Substitutions in a 94-residue helical minibinder against a GYD domain-containing protein

The target is a GYD domain-containing protein from a Deltaproteobacteria bacterium.

Target sequence: MIQINNAKLLKGYDHWKNEFEKESNIQMRERAGIKVLAYGWNEERERMYSVVEIESPESVKQVLMSPEGMQAIQDAGVDMTSMEMIPLT

Starting binder sequence: SKKSKSERLEDFIKKLKKIYKDNPKKYKKAKKIAKLAANGKLKFDEDEEDEIKNIFKNIRKDMIEAGEFDEDFEDLLFQLSFQFFLVKLERWLQ

Co-folded model of the target and the binder:
């Protein structure tokens, strides 16, 4: 399934992008069955947007709830209260 | 040093009491939501979502403005905010 994610960033887009593109985070997303189709910054809304294909929502949940997954999101500076997940079906 | 989950929550609530000492209504709401999130009991429907979201946003803003922002507070606030996100994720999985 395809999903649009968007959120505010606490440490800026360049910091988020550097974290997002780290090999360890690429491997973590691969383990979760997440294929990144696109990502970027929306200047007007001041939000990061990403478009992902998710193989297994349950696997994504398990990886996100792991200490490694939570730390990676925190290190990237994602404002989790602002996070929106918009499924495309 | 490793604090227990409950010890970290107690420290967080003490800080909430400090920053909201002149606003007991804000303190009571923030404490309630923090406890529910920490215990995995946070629940809300779409009509309640914006209210709960604003409570978390205000906690961050008010802690920074009070000069009480530190790494331990930020860490627990992230974990509680993640529980807010999980409620939305679970609704999406249904």
């Amino acid at each position: 399934m395809i999903q649009i994610n968007n959120a505010k960033l606490l440490k800026g887009y360049d910091h988020w992008k550097n974290e997002f593109e780290k090999e360890s985070n690429i491997q973590m997303r691969e383990r979760a069955g997440i294929k990144v189709l696109a990502y970027g910054w929306n200047e007007e809304r001041e939000r990061m947007y990403s478009v992902v294909e998710i193989e297994s929502p349950e696997s994504v949940k398990q990886v996100l709830m792991s200490p490694e997954g939570m730390q990676a999101i925190q290190d990237a500076g994602v404002d989790m209260t602002s996070m929106e997940m918009i499924p495309l079906t | 040093s490793k604090k227990s989950k409950s010890e970290r929550l107690e420290d967080f609530i003490k800080k909430l009491k400090k920053i909201y000492k002149d606003n007991p209504k804000k303190y009571k709401k923030a404490k309630k939501i923090a406890k529910l999130a920490a215990n995995g009991k946070l629940k809300f429907d779409e009509d309640e979502e914006d209210e709960i979201k604003n409570i978390f946003k205000n906690i961050r803003k008010d802690m920074i403005e009070a000069g009480e922002f530190d790494e331990d507070f930020e860490d627990l606030l992230f974990q509680l905010s993640f529980q807010f996100f999980l409620v939305k994720l679970e609704r999406w999985l249904q």

Every structure here is a computed model, and each reported effect on binding rests on how a structure prediction model rates the interface, not on a measurement.

The first design carries one substitution in the starting binder, K57Q, on helix 3. It is predicted to improve binding, and it becomes the parent for what follows. In the starting model, the binder's Lys57 sits close to Lys8 of the target, so two positive charges face each other without a compensating partner. Gln57 removes the binder's charge and forms a hydrogen bond with the target's Thr81. A contact between the binder's Leu86 and the target's Met65 is lost elsewhere, but the overall balance is still favorable. Relief of the charge repulsion, together with the new hydrogen bond, probably accounts for the gain.

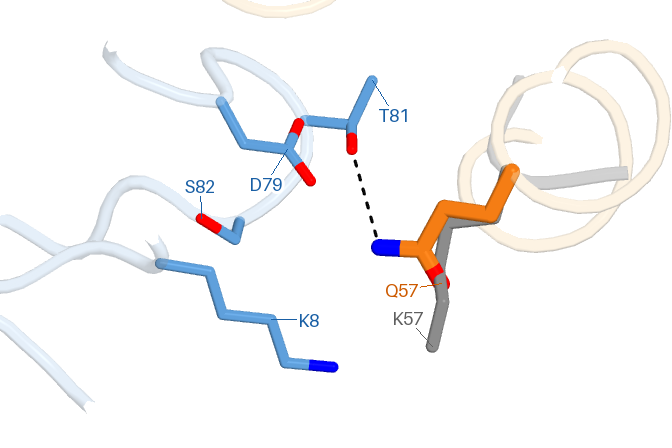
Close-up of K57Q, with the old side chain in gray, the new one in orange and the target's Lys8, Asp79, Thr81 and Ser82 in blue. Dashes in these pictures mark polar contacts in a single prediction; only those that persist from model to model count as bonds in the text.

The next design combines D75I and E90M, both on helix 4. Together they are predicted to weaken binding, and the parent is kept. In the parent, the binder's Asp75 hydrogen-bonds to the target's Gln74, and its Glu90 forms a salt bridge with the target's Lys61. Ile75 has only a marginal contact with Gln74, while Met90 rests against Lys61 without any charge to offer it. The binder's Leu89 also loses its contact with Lys61. The likely reason is that two polar interactions are given up for side chains that cannot replace them, although the pair does not show which loss matters more.

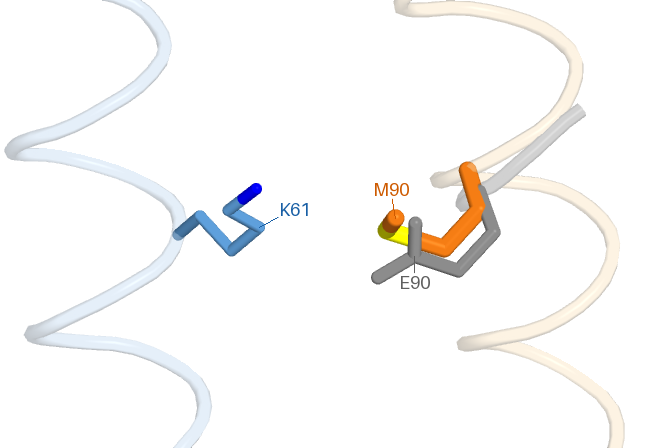
Close-up of E90M beside the target's Lys61.

F82V and L86D, again on helix 4, make up the following design. This pair is predicted to destabilize the complex by a large margin, so the parent stands. Phe82 of the binder touches the target's Leu64, Met70 and Met80; Val82 instead reaches Met65 and Met70. Leu86 has only a slight contact with Met65, whereas Asp86 touches it more fully and adds a salt bridge with Lys61. The binder also shifts on the target, and two other contacts disappear: Phe85 with Leu64, and Trp92 with Pro87. A plausible inference is that a negative charge at position 86 is poorly suited to the nonpolar surroundings, even with Lys61 in reach, but the two substitutions are not separated here.

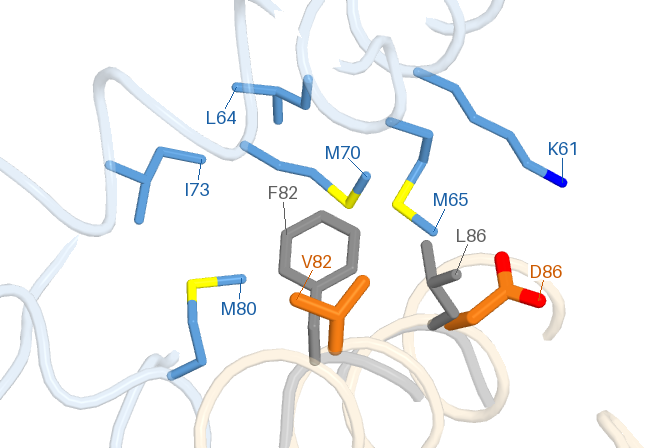
Close-up of F82V and L86D, with the target's Lys61, Leu64, Met65, Met70, Ile73 and Met80.

A further design joins E90D and W92F near the end of helix 4. It is predicted to strengthen binding and replaces the parent. Asp90 is one methylene shorter than Glu90 but keeps the salt bridge with the target's Lys61. At position 92, the binder's Trp touches the target's Met1, Gln3, Pro57 and Pro87; the smaller Phe touches Gln3, Met85, Ile86 and Pro87. Leu89 loses its contact with Lys61. The gain may reflect a better fit of the smaller aromatic ring against this nonpolar edge, with the acid at position 90 preserved, though the pair leaves the individual contributions open.

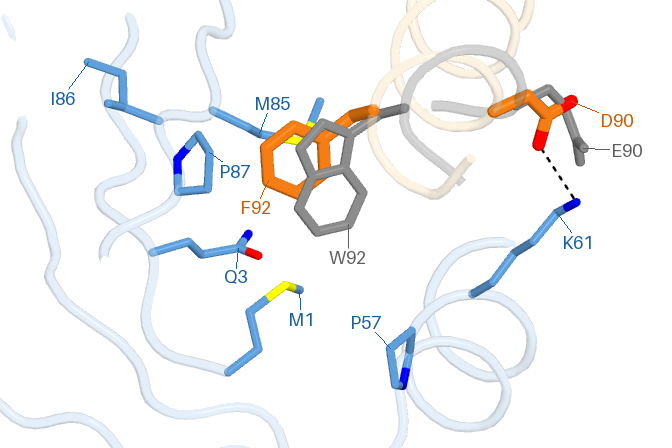
Close-up of W92F and E90D, with the target's Met1, Gln3, Pro57, Lys61, Met85, Ile86 and Pro87.

The design with F85A and L93K is predicted to impair binding severely, and it is not carried forward. In the parent, the binder's Phe85 lies among the target's Leu64, Met80, Met83 and Met85, and its Leu93 rests against Pro57. With both substitutions in place, the model no longer settles on a reliable arrangement of the two chains, so no new contacts can be read for either residue. Ala85 lacks the large nonpolar surface of Phe, and Lys93 puts a charge where a nonpolar side chain was. Either change could plausibly contribute, and this design cannot tell them apart.

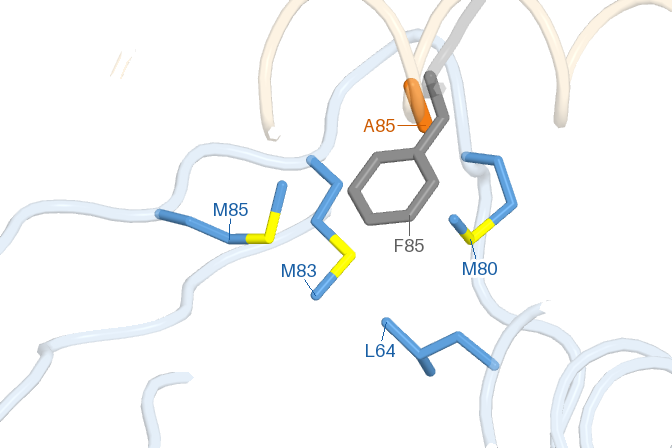
Close-up of F85A, with the target's Leu64, Met80, Met83 and Met85.

R60Q on helix 3 and F92W on helix 4 come next, the second restoring the Trp of the starting binder. The pair is predicted to weaken binding greatly, and the parent remains. Arg60 of the binder lies along the target's Leu10, while Gln60 finds no lasting partner. Trp92 keeps Met85 and Pro87 but loses Gln3 and Ile86. New contacts from the binder's Gln79 to Met70 and from its Leu89 to Lys61 do not make up for this. The shorter Gln probably cannot cover Leu10 as Arg does, and the bulkier Trp seems to fit less well than Phe; how much each matters is unresolved.

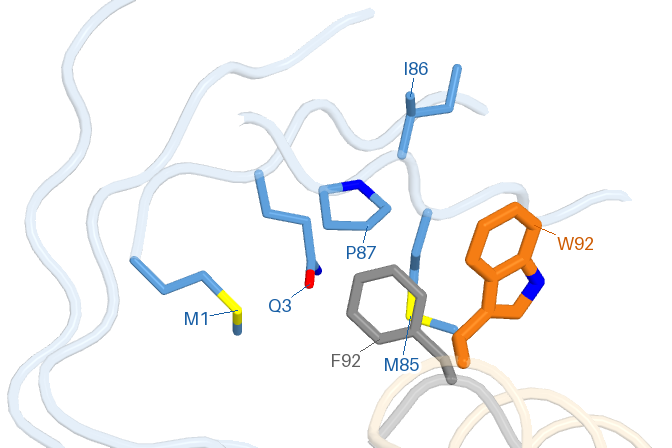
Close-up of F92W, with the target's Met1, Gln3, Met85, Ile86 and Pro87.

F78T, on helix 4, is tested alone. It is predicted to destabilize the complex strongly, leaving the parent in place. Phe78 of the binder reaches four target residues: Met70, Ile73, Gln74 and Met80. Thr78 touches only Gln74. Because nothing else changes, the drop belongs to this substitution, and the most direct explanation is that a small, partly polar side chain cannot fill the nonpolar space that the aromatic ring occupies.

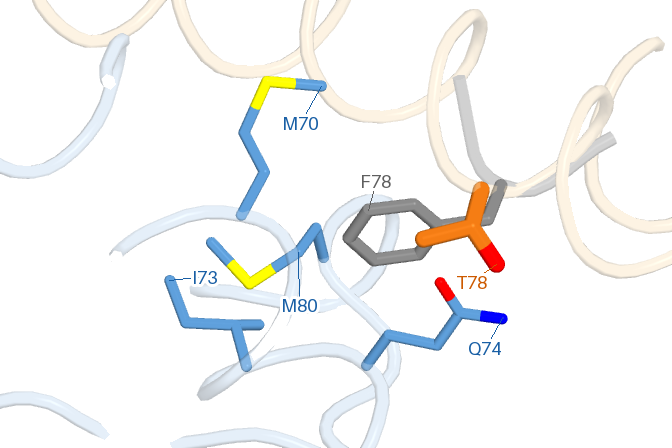
Close-up of F78T, with the target's Met70, Ile73, Gln74 and Met80.

The same position receives a more conservative change in the next design, F78Y. It is predicted to impair binding, though less severely than F78T, and the parent is retained. Tyr78 keeps the aromatic ring and its contacts with the target's Ile73, Gln74 and Met80, but loses Met70. Its side chain gains hydrogen bonds to the backbone of Ile73 and Val78, and the binder's Phe92 picks up a contact with Met1. These additions do not offset the loss, perhaps because the hydroxyl group is costly to bury beside so many nonpolar side chains.

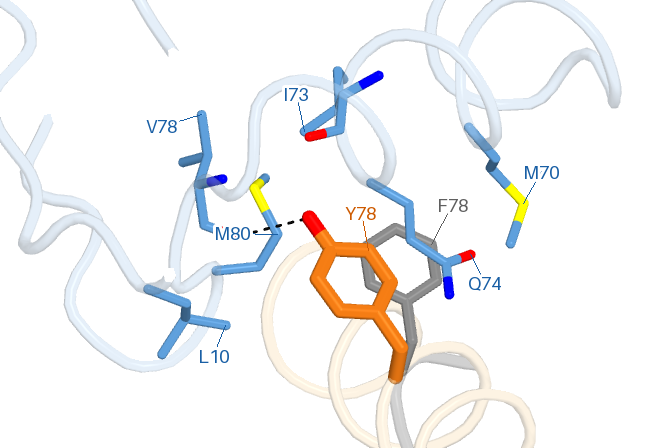
Close-up of F78Y, with the target's Leu10, Met70, Ile73, Gln74, Val78 and Met80.

K53F on helix 3 is paired with E74D at the start of helix 4. The pair is predicted to leave binding essentially unchanged, and the parent is not replaced. Lys53 of the binder lies against the target's Thr81; Phe53 does the same and also reaches Ser82. Glu74 has only a slight contact with the target's Gln74, and Asp74 is no different. Several contacts appear elsewhere, including a hydrogen bond from the binder's Gln57 to the target's Asp79, as well as Phe82 with Met65 and Phe92 with Met1. The contacts do not explain why these additions bring no benefit.

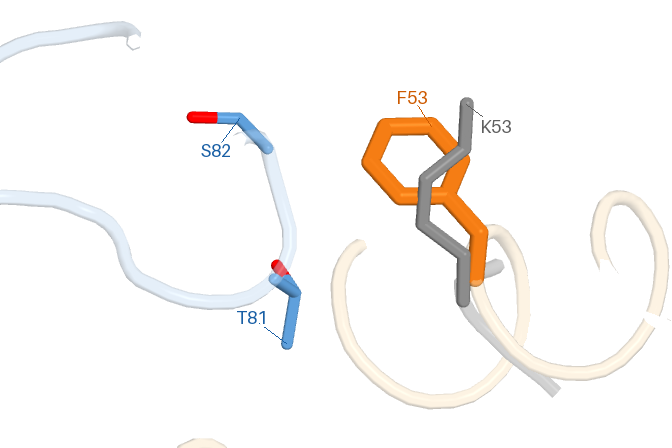
Close-up of K53F, with the target's Thr81 and Ser82.

The following design changes two acids of helix 4, with D75E and D90R. It is predicted to weaken binding by a wide margin and is set aside. Asp75 hydrogen-bonds to the target's Gln74, but the longer Glu75 keeps only a faint contact with it. Asp90 pairs with the target's Lys61; Arg90 abandons that salt bridge and grazes Met65 instead. Placing a positive charge near Lys61 is the more obvious liability, since attraction is exchanged for likely repulsion, but the lost hydrogen bond at position 75 may add to the effect.

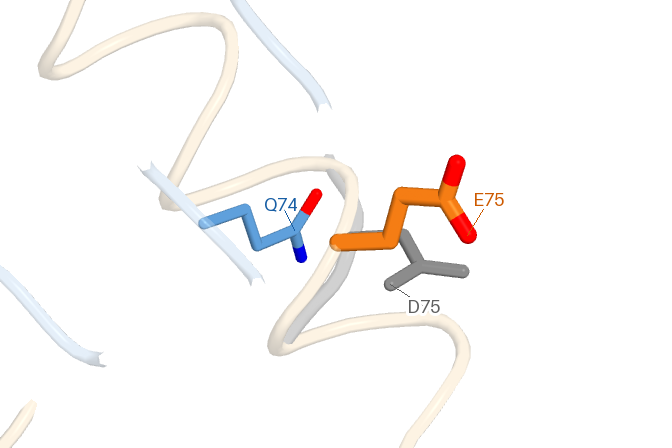
Close-up of D75E beside the target's Gln74.

Q57L and F85L are combined in another design. They are predicted to destabilize the complex severely, and the parent is unchanged. Gln57 of the binder hydrogen-bonds to the target's Thr81, which Leu cannot do through its side chain. Phe85 fills the space among Leu64, Met80, Met83 and Met85, and Leu is nonpolar but smaller and not aromatic. The model gives no dependable placement of the binder, so the new contacts cannot be described. Loss of the aromatic ring at position 85 is a reasonable suspect, with the lost hydrogen bond at position 57 as another.

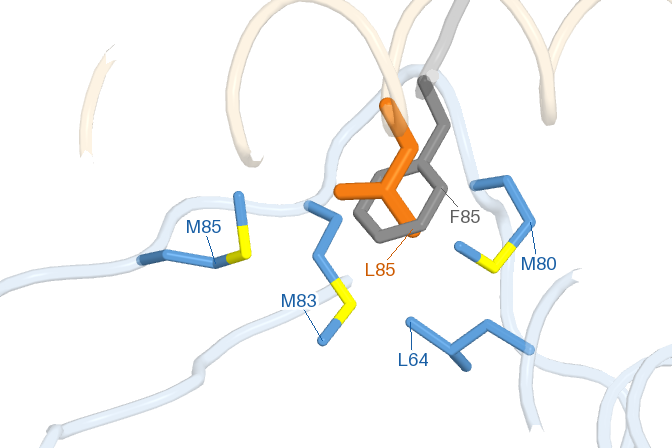
Close-up of F85L, with the target's Leu64, Met80, Met83 and Met85.

F82W is a single substitution on helix 4. It is predicted to impair binding, so the parent continues. Phe82 of the binder contacts the target's Leu64, Met70 and Met80. Trp82 keeps the two methionines and gains Ile73 but loses Leu64, while Phe92 gains Met1 at a distance. The number of neighbors hardly suffers, so the contacts alone do not account for the result; the larger ring system may simply be too bulky for this site.

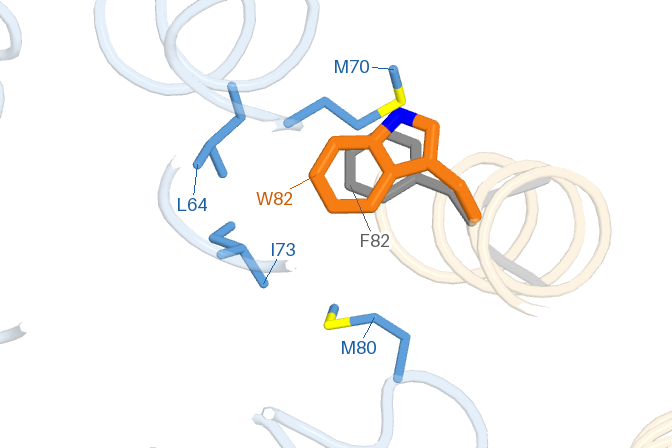
Close-up of F82W, with the target's Leu64, Met70, Ile73 and Met80.

The opposite change in size, F82V, is then made alone. It is predicted to neither strengthen nor weaken binding appreciably, and the parent is kept. Val82 retains only Met70 of the three target residues that Phe82 touches. Other binder residues gain contacts: Gln79 with Met70, Leu86 with Leu64, and Leu89 with Lys61. These may compensate for the smaller side chain. The result also bears on the earlier F82V and L86D pair, since Val82 by itself does not reproduce that large loss; suspicion falls on Asp86, or on the combination.

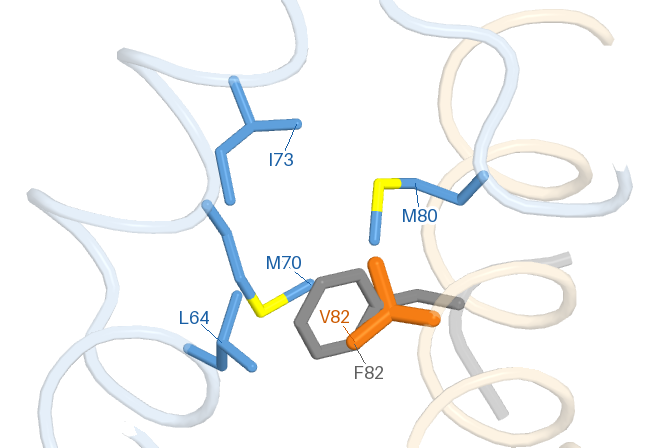
Close-up of F82V, with the target's Leu64, Met70, Ile73 and Met80.

F84Y and D90W, both on helix 4, form the next design. The pair is predicted to weaken binding, and the parent holds. Tyr84 stays against the target's Thr81, just as Phe84 does, so little changes there in the model. Trp90 lies against Lys61 but cannot form the salt bridge that Asp90 provides. Loss of that charge pairing is the likelier cause, although a cost from the added hydroxyl group at position 84 cannot be excluded.

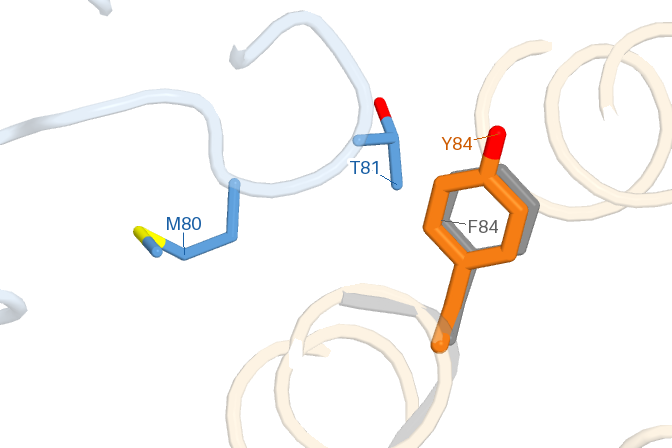
Close-up of F84Y, with the target's Met80 and Thr81.

D50E on helix 3 is joined with S81T on helix 4. This design is predicted to improve binding and becomes the parent. Residue 50 of the binder has no lasting contact with the target either as Asp or as Glu. Ser81 of the binder only skims the target's Met80 and Thr81, whereas the binder's Thr81 makes a fuller contact with the target's Thr81. The extra methyl group of Thr is a plausible source of the gain, but a contribution from Glu50 within the binder itself is not ruled out.

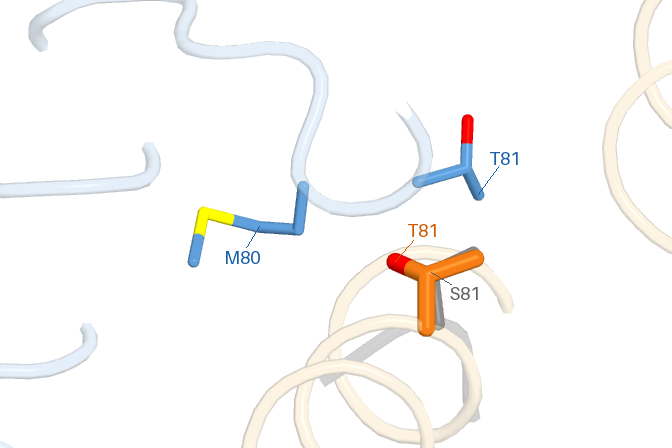
Close-up of S81T, with the target's Met80 and Thr81.

F78N and F85Y are placed together on helix 4 in the design that follows. They are predicted to impair binding drastically, and the parent is not replaced. The binder takes up a different position on the target. Asn78 now touches the target's Tyr39 and hydrogen-bonds to its backbone, while Tyr85 meets Leu37 and Val51; the methionine-rich surroundings of both parent Phe residues are left behind. Adding polarity at two nonpolar anchor positions probably undermines the original arrangement, but the effects of the two substitutions cannot be separated.

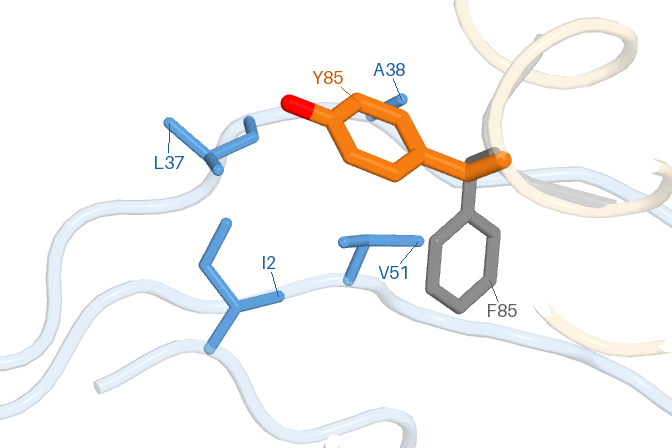
Close-up of F85Y, with the old binder laid onto the new pose and the target's Ile2, Leu37, Ala38 and Val51 shown.

The best design overall is therefore the one that adds D50E and S81T to K57Q, E90D and W92F. Its binding is predicted to be far stronger than that of the starting binder.

Final binder sequence: SKKSKSERLEDFIKKLKKIYKDNPKKYKKAKKIAKLAANGKLKFDEDEEEEIKNIFQNIRKDMIEAGEFDEDFEDLLFQLTFQFFLVKLDRFLQ

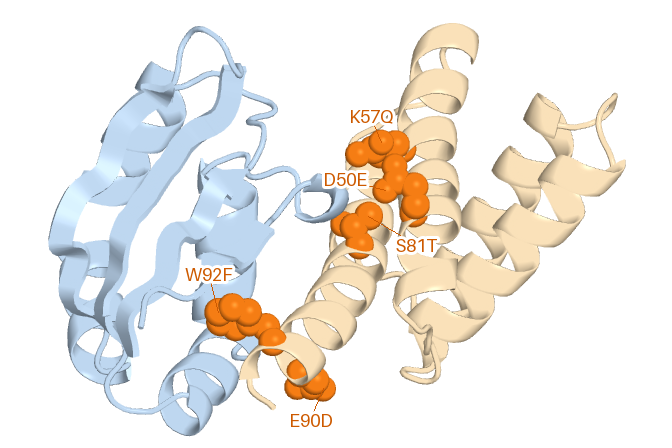
The whole final complex, with the target in pale blue, the binder in pale orange and the side chains that differ from the start as orange spheres.

For this target, the predictions favor a helix 4 that presents a nonpolar, largely aromatic face to Leu64, Met65, Met70, Ile73, Met80, Met83 and Met85, framed by a few well-placed polar groups. Phe78 is the best-supported anchor: Thr and Tyr each lower predicted binding on their own, so both the ring and its lack of a hydroxyl group appear to matter. Phe85 also looks important, since Ala, Leu and Tyr all appear in designs with large predicted losses, but always beside a second substitution. Position 82 needs a nonpolar side chain of moderate size; Phe and Val are predicted to perform alike, and Trp worse. Leu is the safer choice at position 86, where Asp appears only in a paired design that fares badly.

Position 90 calls for an acid to pair with the target's Lys61. Both Glu and Asp form that salt bridge, while Met, Arg and Trp all occur in weaker designs, each with a partner that could share the blame. Asp75, which hydrogen-bonds to the target's Gln74, is worth keeping on similar, equally unseparated evidence. At position 92, Phe is favored over Trp in both directions of exchange, though never in isolation.

On helix 3, Gln57 is predicted to be better than Lys because it avoids the target's Lys8 and can hydrogen-bond to Thr81. Position 53 seems tolerant, as Phe paired with E74D changes little. Thr at binder position 81 is favored together with Glu50. The main things to avoid are positive charge near Lys8 or Lys61, small or polar replacements for Phe78, and any assumption that more contacts mean stronger predicted binding.